Target, a DUF86 domain-containing protein from Bacillota: MVKAEVLRKRLEQMNASLNKIKRYKDISLDEFISDDIIQDVVEYNLFIAINMMADIATHIVIDEQLGSVNSMGDAFEILCQKGYISKEEVSLYKNMIGFRNILSHEYVKINKELVYSVAKNNIVDFQKFILFVHENFM

Starting binder, a 118-residue nanobody (VHH): QVQLVESGGGLVQPGGSLRLSCAASGFTFSDDVMTWVRQAPGKGPEWIAVIFLDGLTFRTDSTKGRFTISRDNAKNTLYLQMTSLKPEDTALYYCAKIPTGDSRDLYRGPGTQVTVSS

A model of the two together, with the target as the first chain:
């Protein structure tokens, strides 16, 4: 049984990063592309939010003894196999891991339009994950 | 072992079209984000397009409306449909995989040459 305190700390970090991104919810694409400081804030906080989400999922799978986690994506597959999340949600979370790995890769610069799209359109998906954790494991 | 092999490049006139293919093996193709990157002589690599597991795509501004990325998971093949080609599109084009797991390694193929010249 996963301890709520362990999850609470990670959820707080995730929420804090999401709140920093949401400060720019009304920014236009042109404004975002022209301002590398805003880009840095958004990219870093997306990276943190995705890392916290994956870490929370891993903790749940291990502490609830649902299966073995060998990679960041395994936790979401196991949660799906156990009926906690849908196949569509697994694809979404694995896409976010892929996006996070694009963010960290020094040879292939991330497309700023992609970063903007994630910041504008996918914050709700992180919030749904936070709610899912609260409802099922807290 | 991860293998990515590009094909379909060649010499084409301005305004022409090419379809590049990237045959993938040695990994579960459907589990990874796939991308096309090009490198013109004397320049650094430039990503062109990315396709995600759910089929969502993004393209760089310079090729938007002219290049389309797609994938066929049953054939383990990534595609780049190129239209309205310009001399500035001349480059080595290669595909790369971006893992959705713990590995952060970008794996790429050797590339296929596209030359746009009259």
């Amino acid at each position: 049984m996963v301890k709520a305190e362990v999850l609470r700390k990670r959820l707080e970090q995730m929420n804090a990063s999401l709140n920093k991104i949401k400060r720019y919810k009304d920014i236009s694409l042109d404004e975002f592309i022209s301002d590398d400081i805003i880009q840095d804030v958004v990219e870093y906080n997306l990276f943190i939010a995705i890392n916290m989400m994956a870490d929370i999922a891993t903790h749940i799978v291990i502490d609830e003894q649902l299966g073995s986690v060998n990679s960041m994506g395994d936790a979401f597959e196991i949660l799906c196999q156990k009926g906690y999340i849908s196949k569509e949600e697994v694809s979404l979370y694995k896409n976010m891991i892929g996006f996070r790995n694009i963010l960290s890769h020094e040879y292939v610069k991330i497309n700023k339009e992609l970063v903007y799209s994630v910041a504008k359109n996918n914050i709700v998906d992180f919030q749904k994950f936070i709610l899912f954790v609260h409802e099922n494991f807290m | 072992q991860v293998q990515l092999v590009e094909s379909g490049g060649g010499l084409v006139q301005p305004g022409g079209s090419l379809r590049l293919s990237c045959a993938a093996s040695g990994f579960t193709f459907s589990d990874d984000v796939m991308t096309w990157v090009r490198q013109a002589p004397g320049k650094g690599p430039e990503w062109i397009a990315v396709i995600f597991l759910d089929g969502l795509t993004f393209r760089t501004d310079s090729t938007k409306g002219r290049f389309t990325i797609s994938r066929d998971n049953a054939k383990n093949t990534l595609y780049l449909q190129m239209t309205s080609l310009k001399p500035e599109d001349t480059a080595l084009y290669y595909c790369a995989k971006i893992p959705t797991g713990d590995s952060r390694d970008l794996y790429r193929g050797p590339g296929t040459q596209v030359t746009v010249s009259s």

The site on the target is largely helical. It mixes hydrophobic side chains (Phe99, Ile102, Leu114) with polar and charged ones (Lys94, Asn95, Asn101, Glu113, Asp125), while loops contribute Ser71, His105, Val108 and Asn111. Numbering is sequential along each chain, not by an antibody scheme.

All structures and outcomes here come from computation, and none from experiment. Each round makes replacements in the reference, the best binder so far.

## Round 1: F58Q, R59N

What do F58Q and R59N do in CDR2?

The variant ranks worse and has no reliable pose. In the reference, Phe58 rests on target Leu114 and Ser117, while Arg59 only grazes the surface. Polar glutamine may cover that leucine poorly, though the two replacements cannot be separated.

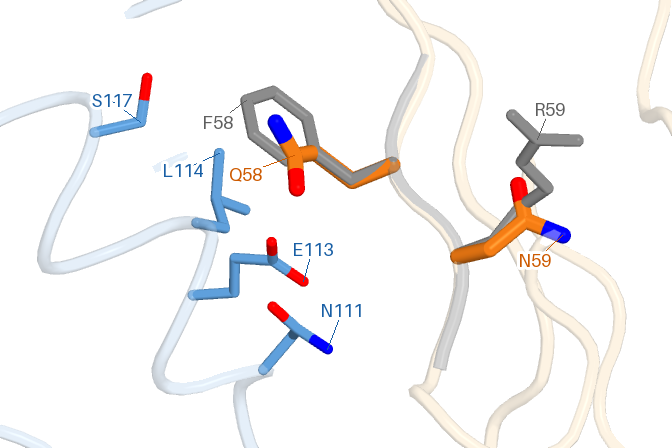
F58Q and R59N laid onto the reference pose near target Glu113, Leu114 and Ser117, with old side chains gray, new ones orange and target residues blue. Throughout, dashed lines are the polar contacts of just the one model drawn; the text follows the consensus of the predictions, so the two can differ.

## Round 2: D31W, I98M, T100V

How do D31W, I98M and T100V fare together?

They rank worse, and the binder's placement is uncertain. In the reference, Asp31 forms a salt bridge with target Lys94, Thr100 touches the same lysine, and Ile98 meets target Asn101 and Ile102. Losing the charge pair may contribute.

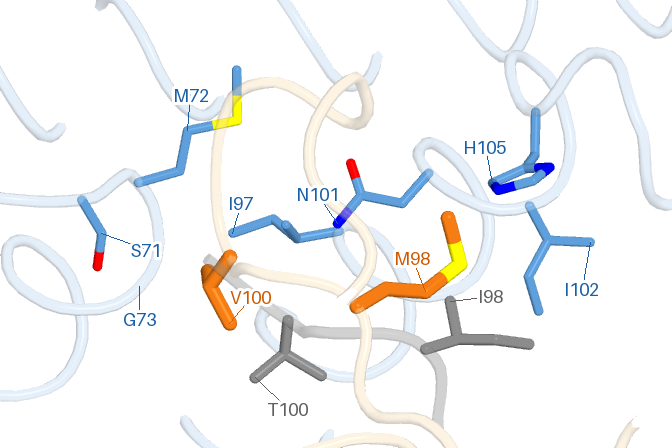
T100V and I98M near target Ile97, Asn101 and Ile102.

## Round 3: D31L, V50F, G101L

Where do D31L, V50F and G101L leave the design?

It ranks worse, without a dependable pose. The binder again gives up Asp31's charge. Val50 only brushes target Ile102 and Leu114, and Gly101 hydrogen-bonds through its backbone to target Asn101; larger side chains might crowd either spot.

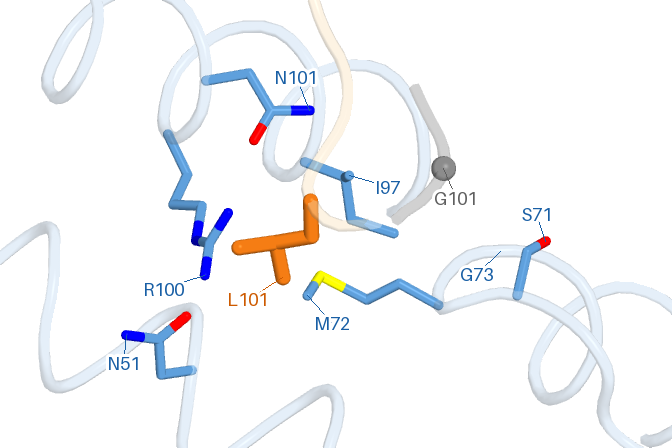
G101L laid onto the reference pose near target Ser71, Ile97 and Asn101.

## Round 4: L53Y, D54E

What follows from L53Y and D54E?

This pair ranks worse and cannot be placed with confidence. Both original CDR2 residues hydrogen-bond to target Asn95, Leu53 through its backbone. Longer side chains may upset that geometry even with the charge preserved.

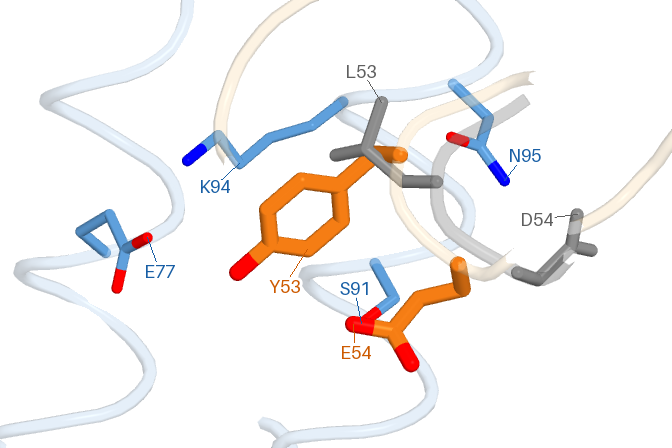
L53Y and D54E beside target Ser91, Lys94 and Asn95.

## Round 5: F52W, R104P

How does the design respond to F52W and R104P?

It ranks far better and becomes the reference. Trp52 meets the same target residues as Phe52 (Asn95, Phe99 and Leu114), and its larger ring plausibly covers them more fully. In CDR3, Arg104 sits near the like charge of target Arg100; proline removes that likely repulsion and touches target Asn101 and Ser104. Either replacement could drive the gain.

Elsewhere, binder Pro45 reaches target Val108, and target Glu113 trades its salt bridge with binder Lys64 for a hydrogen bond to binder Asp61's backbone.

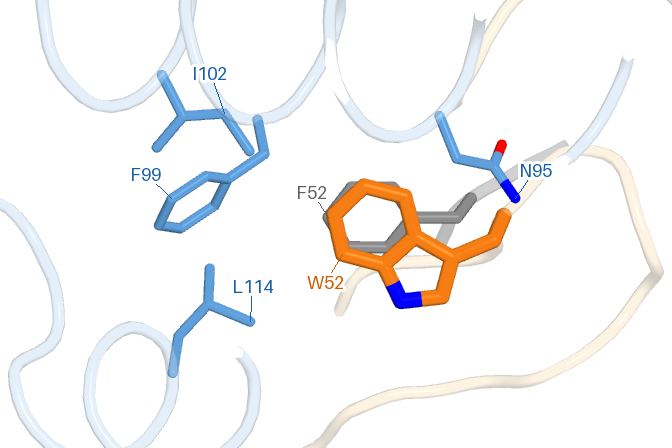
F52W among target Asn95, Phe99, Ile102 and Leu114.

## Round 6: V33I, L56R

What is the effect of V33I with L56R?

The result ranks better, and both are carried forward. In CDR1, Ile33 settles against target Asn95, which valine hardly reaches. Leu56 has no steady partner, whereas Arg56 forms a salt bridge with target Asp125. Both new contacts may help. Binder Asp54 also regains its hydrogen bond to target Asn95, while binder Ser103 loses one to target Asn101.

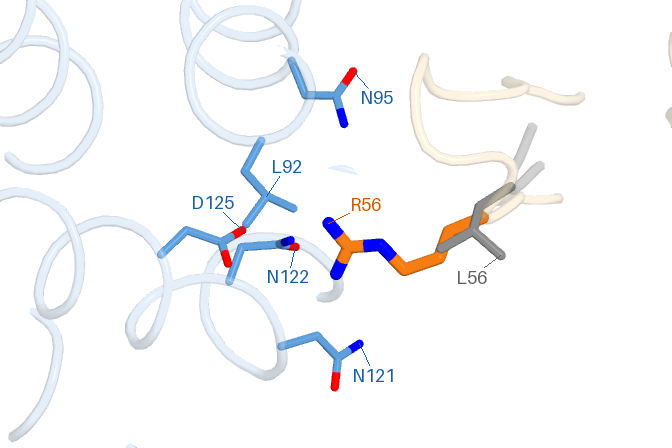
L56R near target Asn121, Asn122 and Asp125.

## Round 7: D54H, L106S

How do D54H and L106S compare with the reference?

They rank worse. Asp54 touches target Leu92 and bonds to Asn95, but histidine turns to target Ser91, and the binder's Arg56 salt bridge disappears. Ser106 exchanges leucine's packing against target His105 for a hydrogen bond. The new polar contacts apparently do not repay the losses.

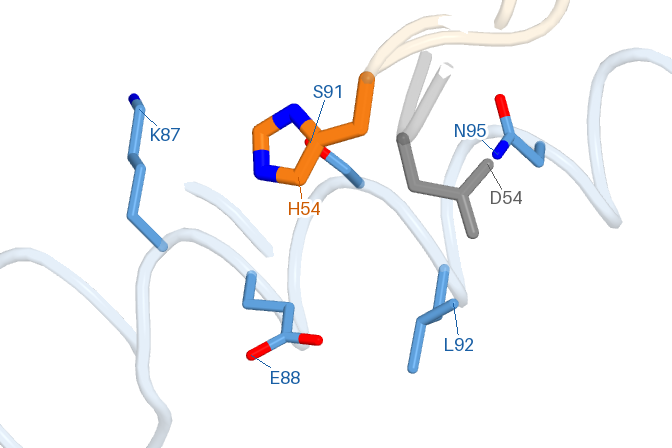
D54H near target Ser91, Leu92 and Asn95.

## Round 8: I33F, D54N, L106W

What happens with I33F, D54N and L106W?

The design ranks far worse. Phe33 extends beyond target Asn95 to Gly98, Phe99, Ile102 and Leu114, and Trp106 reaches target Val108 as well as His105. However, Asn54 keeps none of aspartate's steady contacts, binder Leu53 leaves target Ser91 and Lys94, and binder Trp47 loses its backbone bond to target Asn111. The added bulk may displace established contacts.

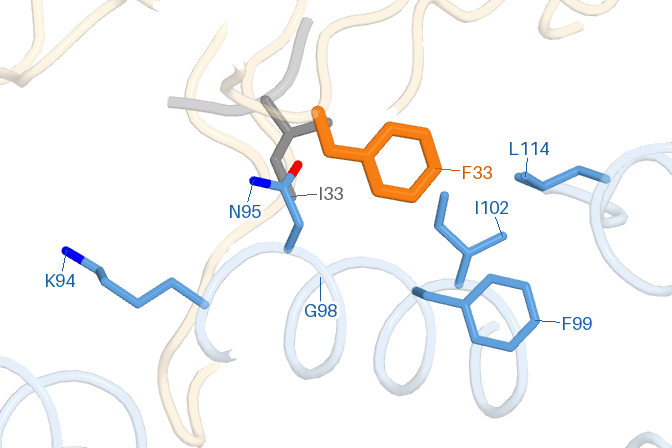
I33F among target Asn95, Gly98, Phe99 and Ile102.

## Round 9: W52F, P104S

Where does a variant with W52F and P104S rank?

It ranks far worse. Phe52 lacks tryptophan's contact with target Phe99, and Ser104 only skims target Asn101, where proline packs. The binder also loses the Trp47 backbone bond and the Arg56 salt bridge. The smaller ring may seat CDR2 less well, but serine could share the cost.

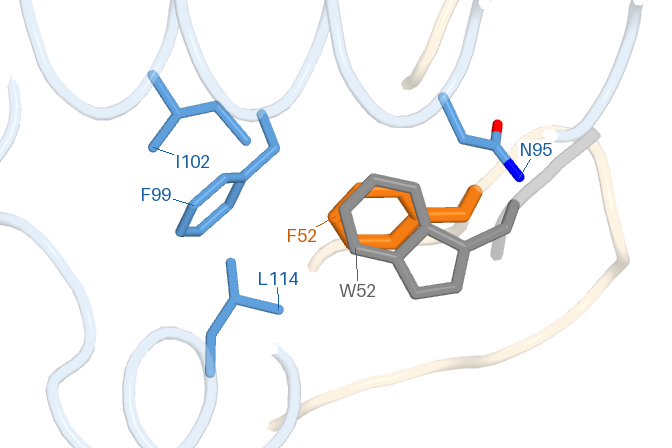
W52F beside target Asn95, Phe99 and Leu114.

## Round 10: D32Y, P104D, L106F

What comes of D32Y, P104D and L106F?

The trio ranks better and gives the new reference. Binder position 32 has no steady contact before or after, Asp104 gives up proline's contact with target Asn101, and Phe106 lies against target His105 as leucine does. An aromatic ring may suit that histidine, but the contacts do not explain the gain.

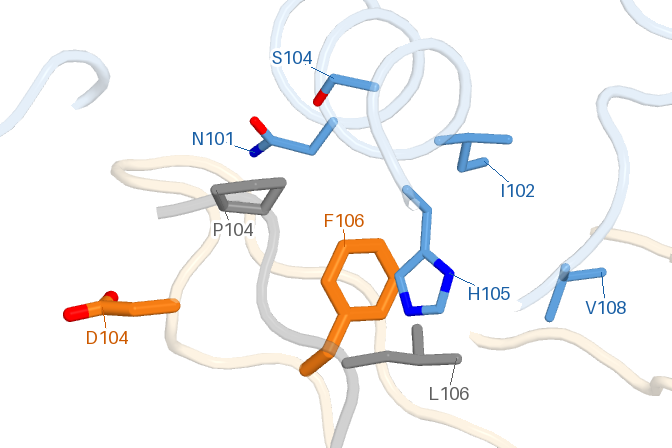
L106F and P104D near target Asn101, Ser104 and His105.

## Round 11: W52P, F58V

How do W52P and F58V affect the ranking?

The variant ranks far worse, with no trustworthy pose. In the reference, Trp52 covers target Asn95, Phe99 and Leu114, and Phe58 covers target Asn111, Glu113, Leu114 and Ser117. Removing both rings probably strips away much of the hydrophobic packing.

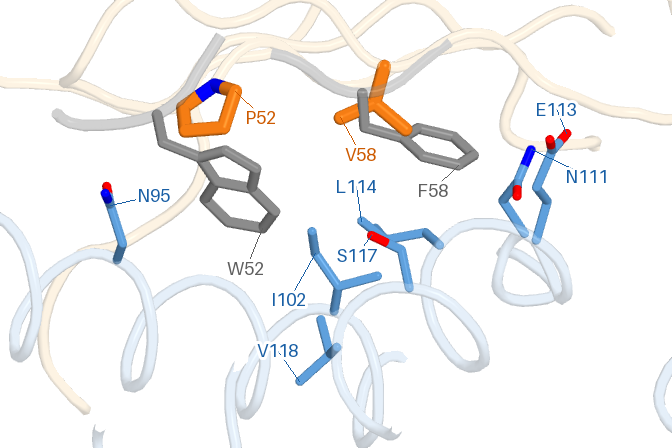
F58V and W52P around target Asn95, Leu114 and Ser117.

## Round 12: W52F, D54N

What if W52F is paired with D54N?

That combination ranks worse. Phe52 misses target Phe99, and Asn54 only brushes target Asn95, without aspartate's hydrogen bond or its contact with target Leu92. The binder's Trp47 bond and Arg56 salt bridge also go, suggesting that even conservative replacements can shift neighboring contacts.

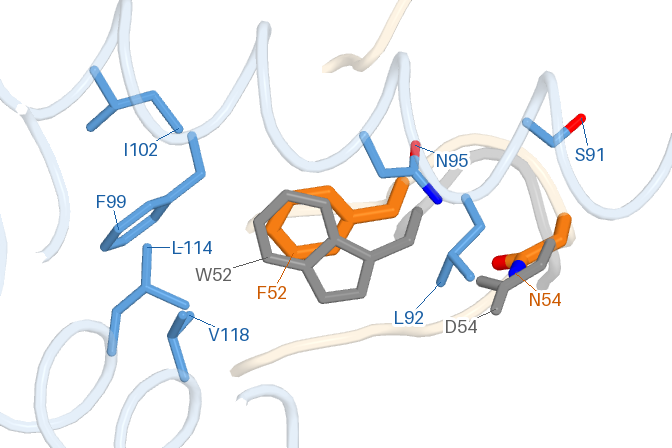
W52F and D54N near target Leu92, Asn95 and Phe99.

## Round 13: W52S, F106S

How does the binder fare with W52S and F106S?

It ranks far worse, and its pose is unresolved. Small, polar serine is unlikely to match either Trp52 against target Phe99 and Leu114 or Phe106 against target His105.

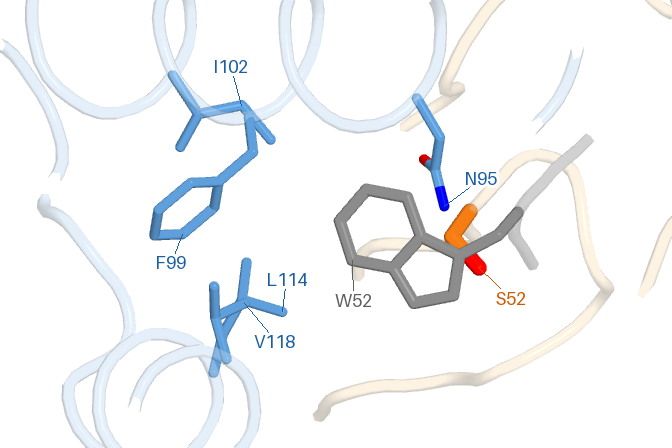
W52S near target Asn95, Phe99 and Leu114.

## Round 14: L53T, S103F

What do L53T and S103F bring?

Together they rank far worse and yield no convincing pose. Leu53 lies along target Ser91, Lys94 and Asn95, while Ser103 has no steady contact. Threonine may be too short for that packing, or phenylalanine may disturb CDR3.

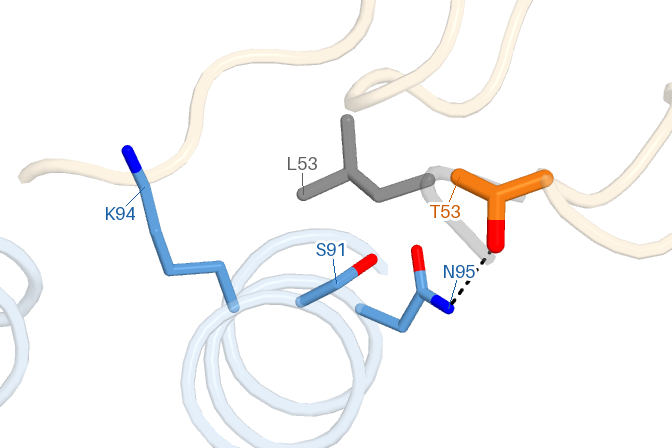
L53T beside target Ser91, Lys94 and Asn95.

## Round 15: W52F, S103D

How does W52F perform alongside S103D?

The pair ranks far worse. Phe52 keeps target Phe99 this time but loses Leu114. Asp103 reaches target Ser71, unlike serine, yet binder Trp47 loses its packing against target Ile102 and its bond to Asn111. Phenylalanine seems to span tryptophan's patch less consistently.

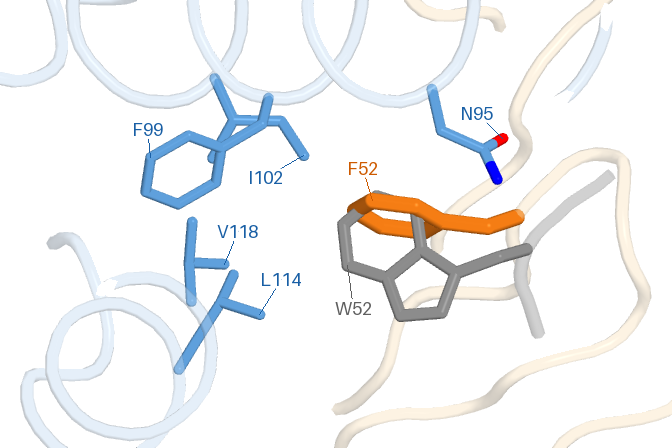
W52F among target Phe99, Ile102 and Leu114.

## Round 16: W52L, F58L

What results from W52L and F58L?

The design ranks far worse. Of the target residues the two rings cover, Leu52 retains only Asn95 and Leu58 only Leu114. Hydrophobicity alone appears insufficient; this surface seems to favor broad aromatic side chains.

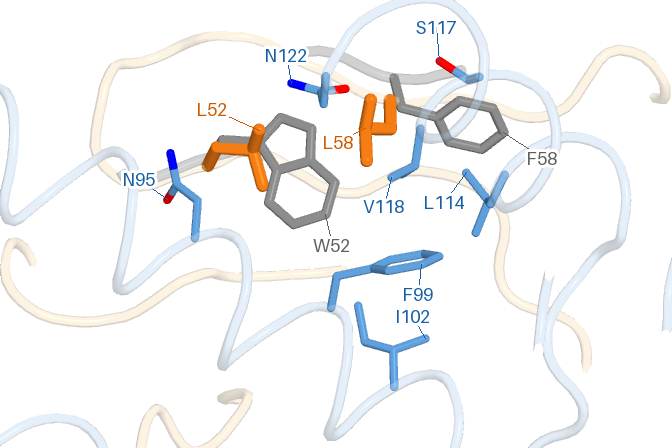
F58L and W52L near target Asn95, Phe99, Leu114 and Ser117.

## Round 17: D54M, G101H

Where do D54M and G101H place the variant?

It ranks worse. Met54 moves from target Leu92 and Asn95 to Glu88 and Ser91. His101 engages target Ser71 and Gly73 but lacks glycine's backbone bond to target Asn101. Losing hydrogen bonds to both asparagines may outweigh the new contacts.

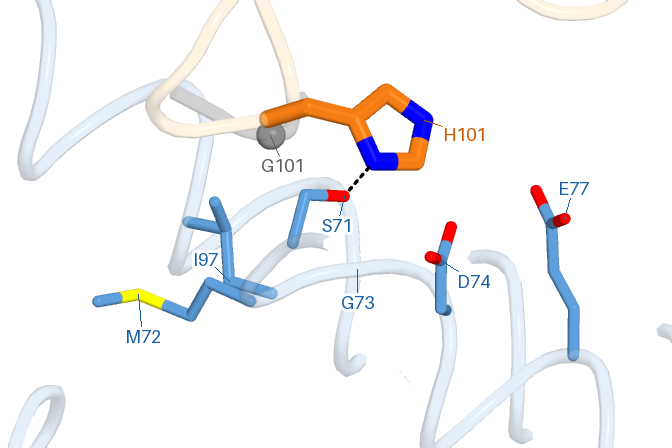
G101H near target Ser71, Met72 and Gly73.

## What the predictions favor

The best design, from round 10: QVQLVESGGGLVQPGGSLRLSCAASGFTFSDYIMTWVRQAPGKGPEWIAVIWLDGRTFRTDSTKGRFTISRDNAKNTLYLQMTSLKPEDTALYYCAKIPTGDSDDFYRGPGTQVTVSS

It carries D32Y, V33I, F52W, L56R, R104D and L106F, ranks far better than the start, and has a confidently predicted interface.

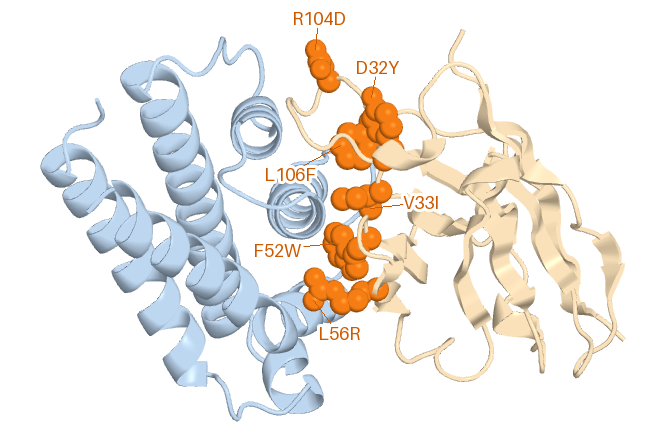
The final complex, with the target pale blue, the binder pale orange and side chains that differ from the start as orange spheres.

Because every round combines replacements, preferences at single positions are inferences. The predictions favor large aromatics in CDR2, with Trp52 over target Asn95, Phe99 and Leu114 and Phe58 sharing Leu114. Around target Asn95, they favor aliphatic Ile33 and Leu53 and a hydrogen-bonding Asp54, while positive Arg56 pairs with target Asp125. Framework Trp47 adds packing against target Ile102, Val108 and Asn111. In CDR3, they favor a small Gly101 whose backbone bonds to target Asn101, Phe106 against target His105, and possibly no positive charge at binder position 104.

They disfavor shrinking the binder's rings at 52 and 58, replacing its Asp54, and adding bulk that gains new contacts at the expense of established hydrogen bonds.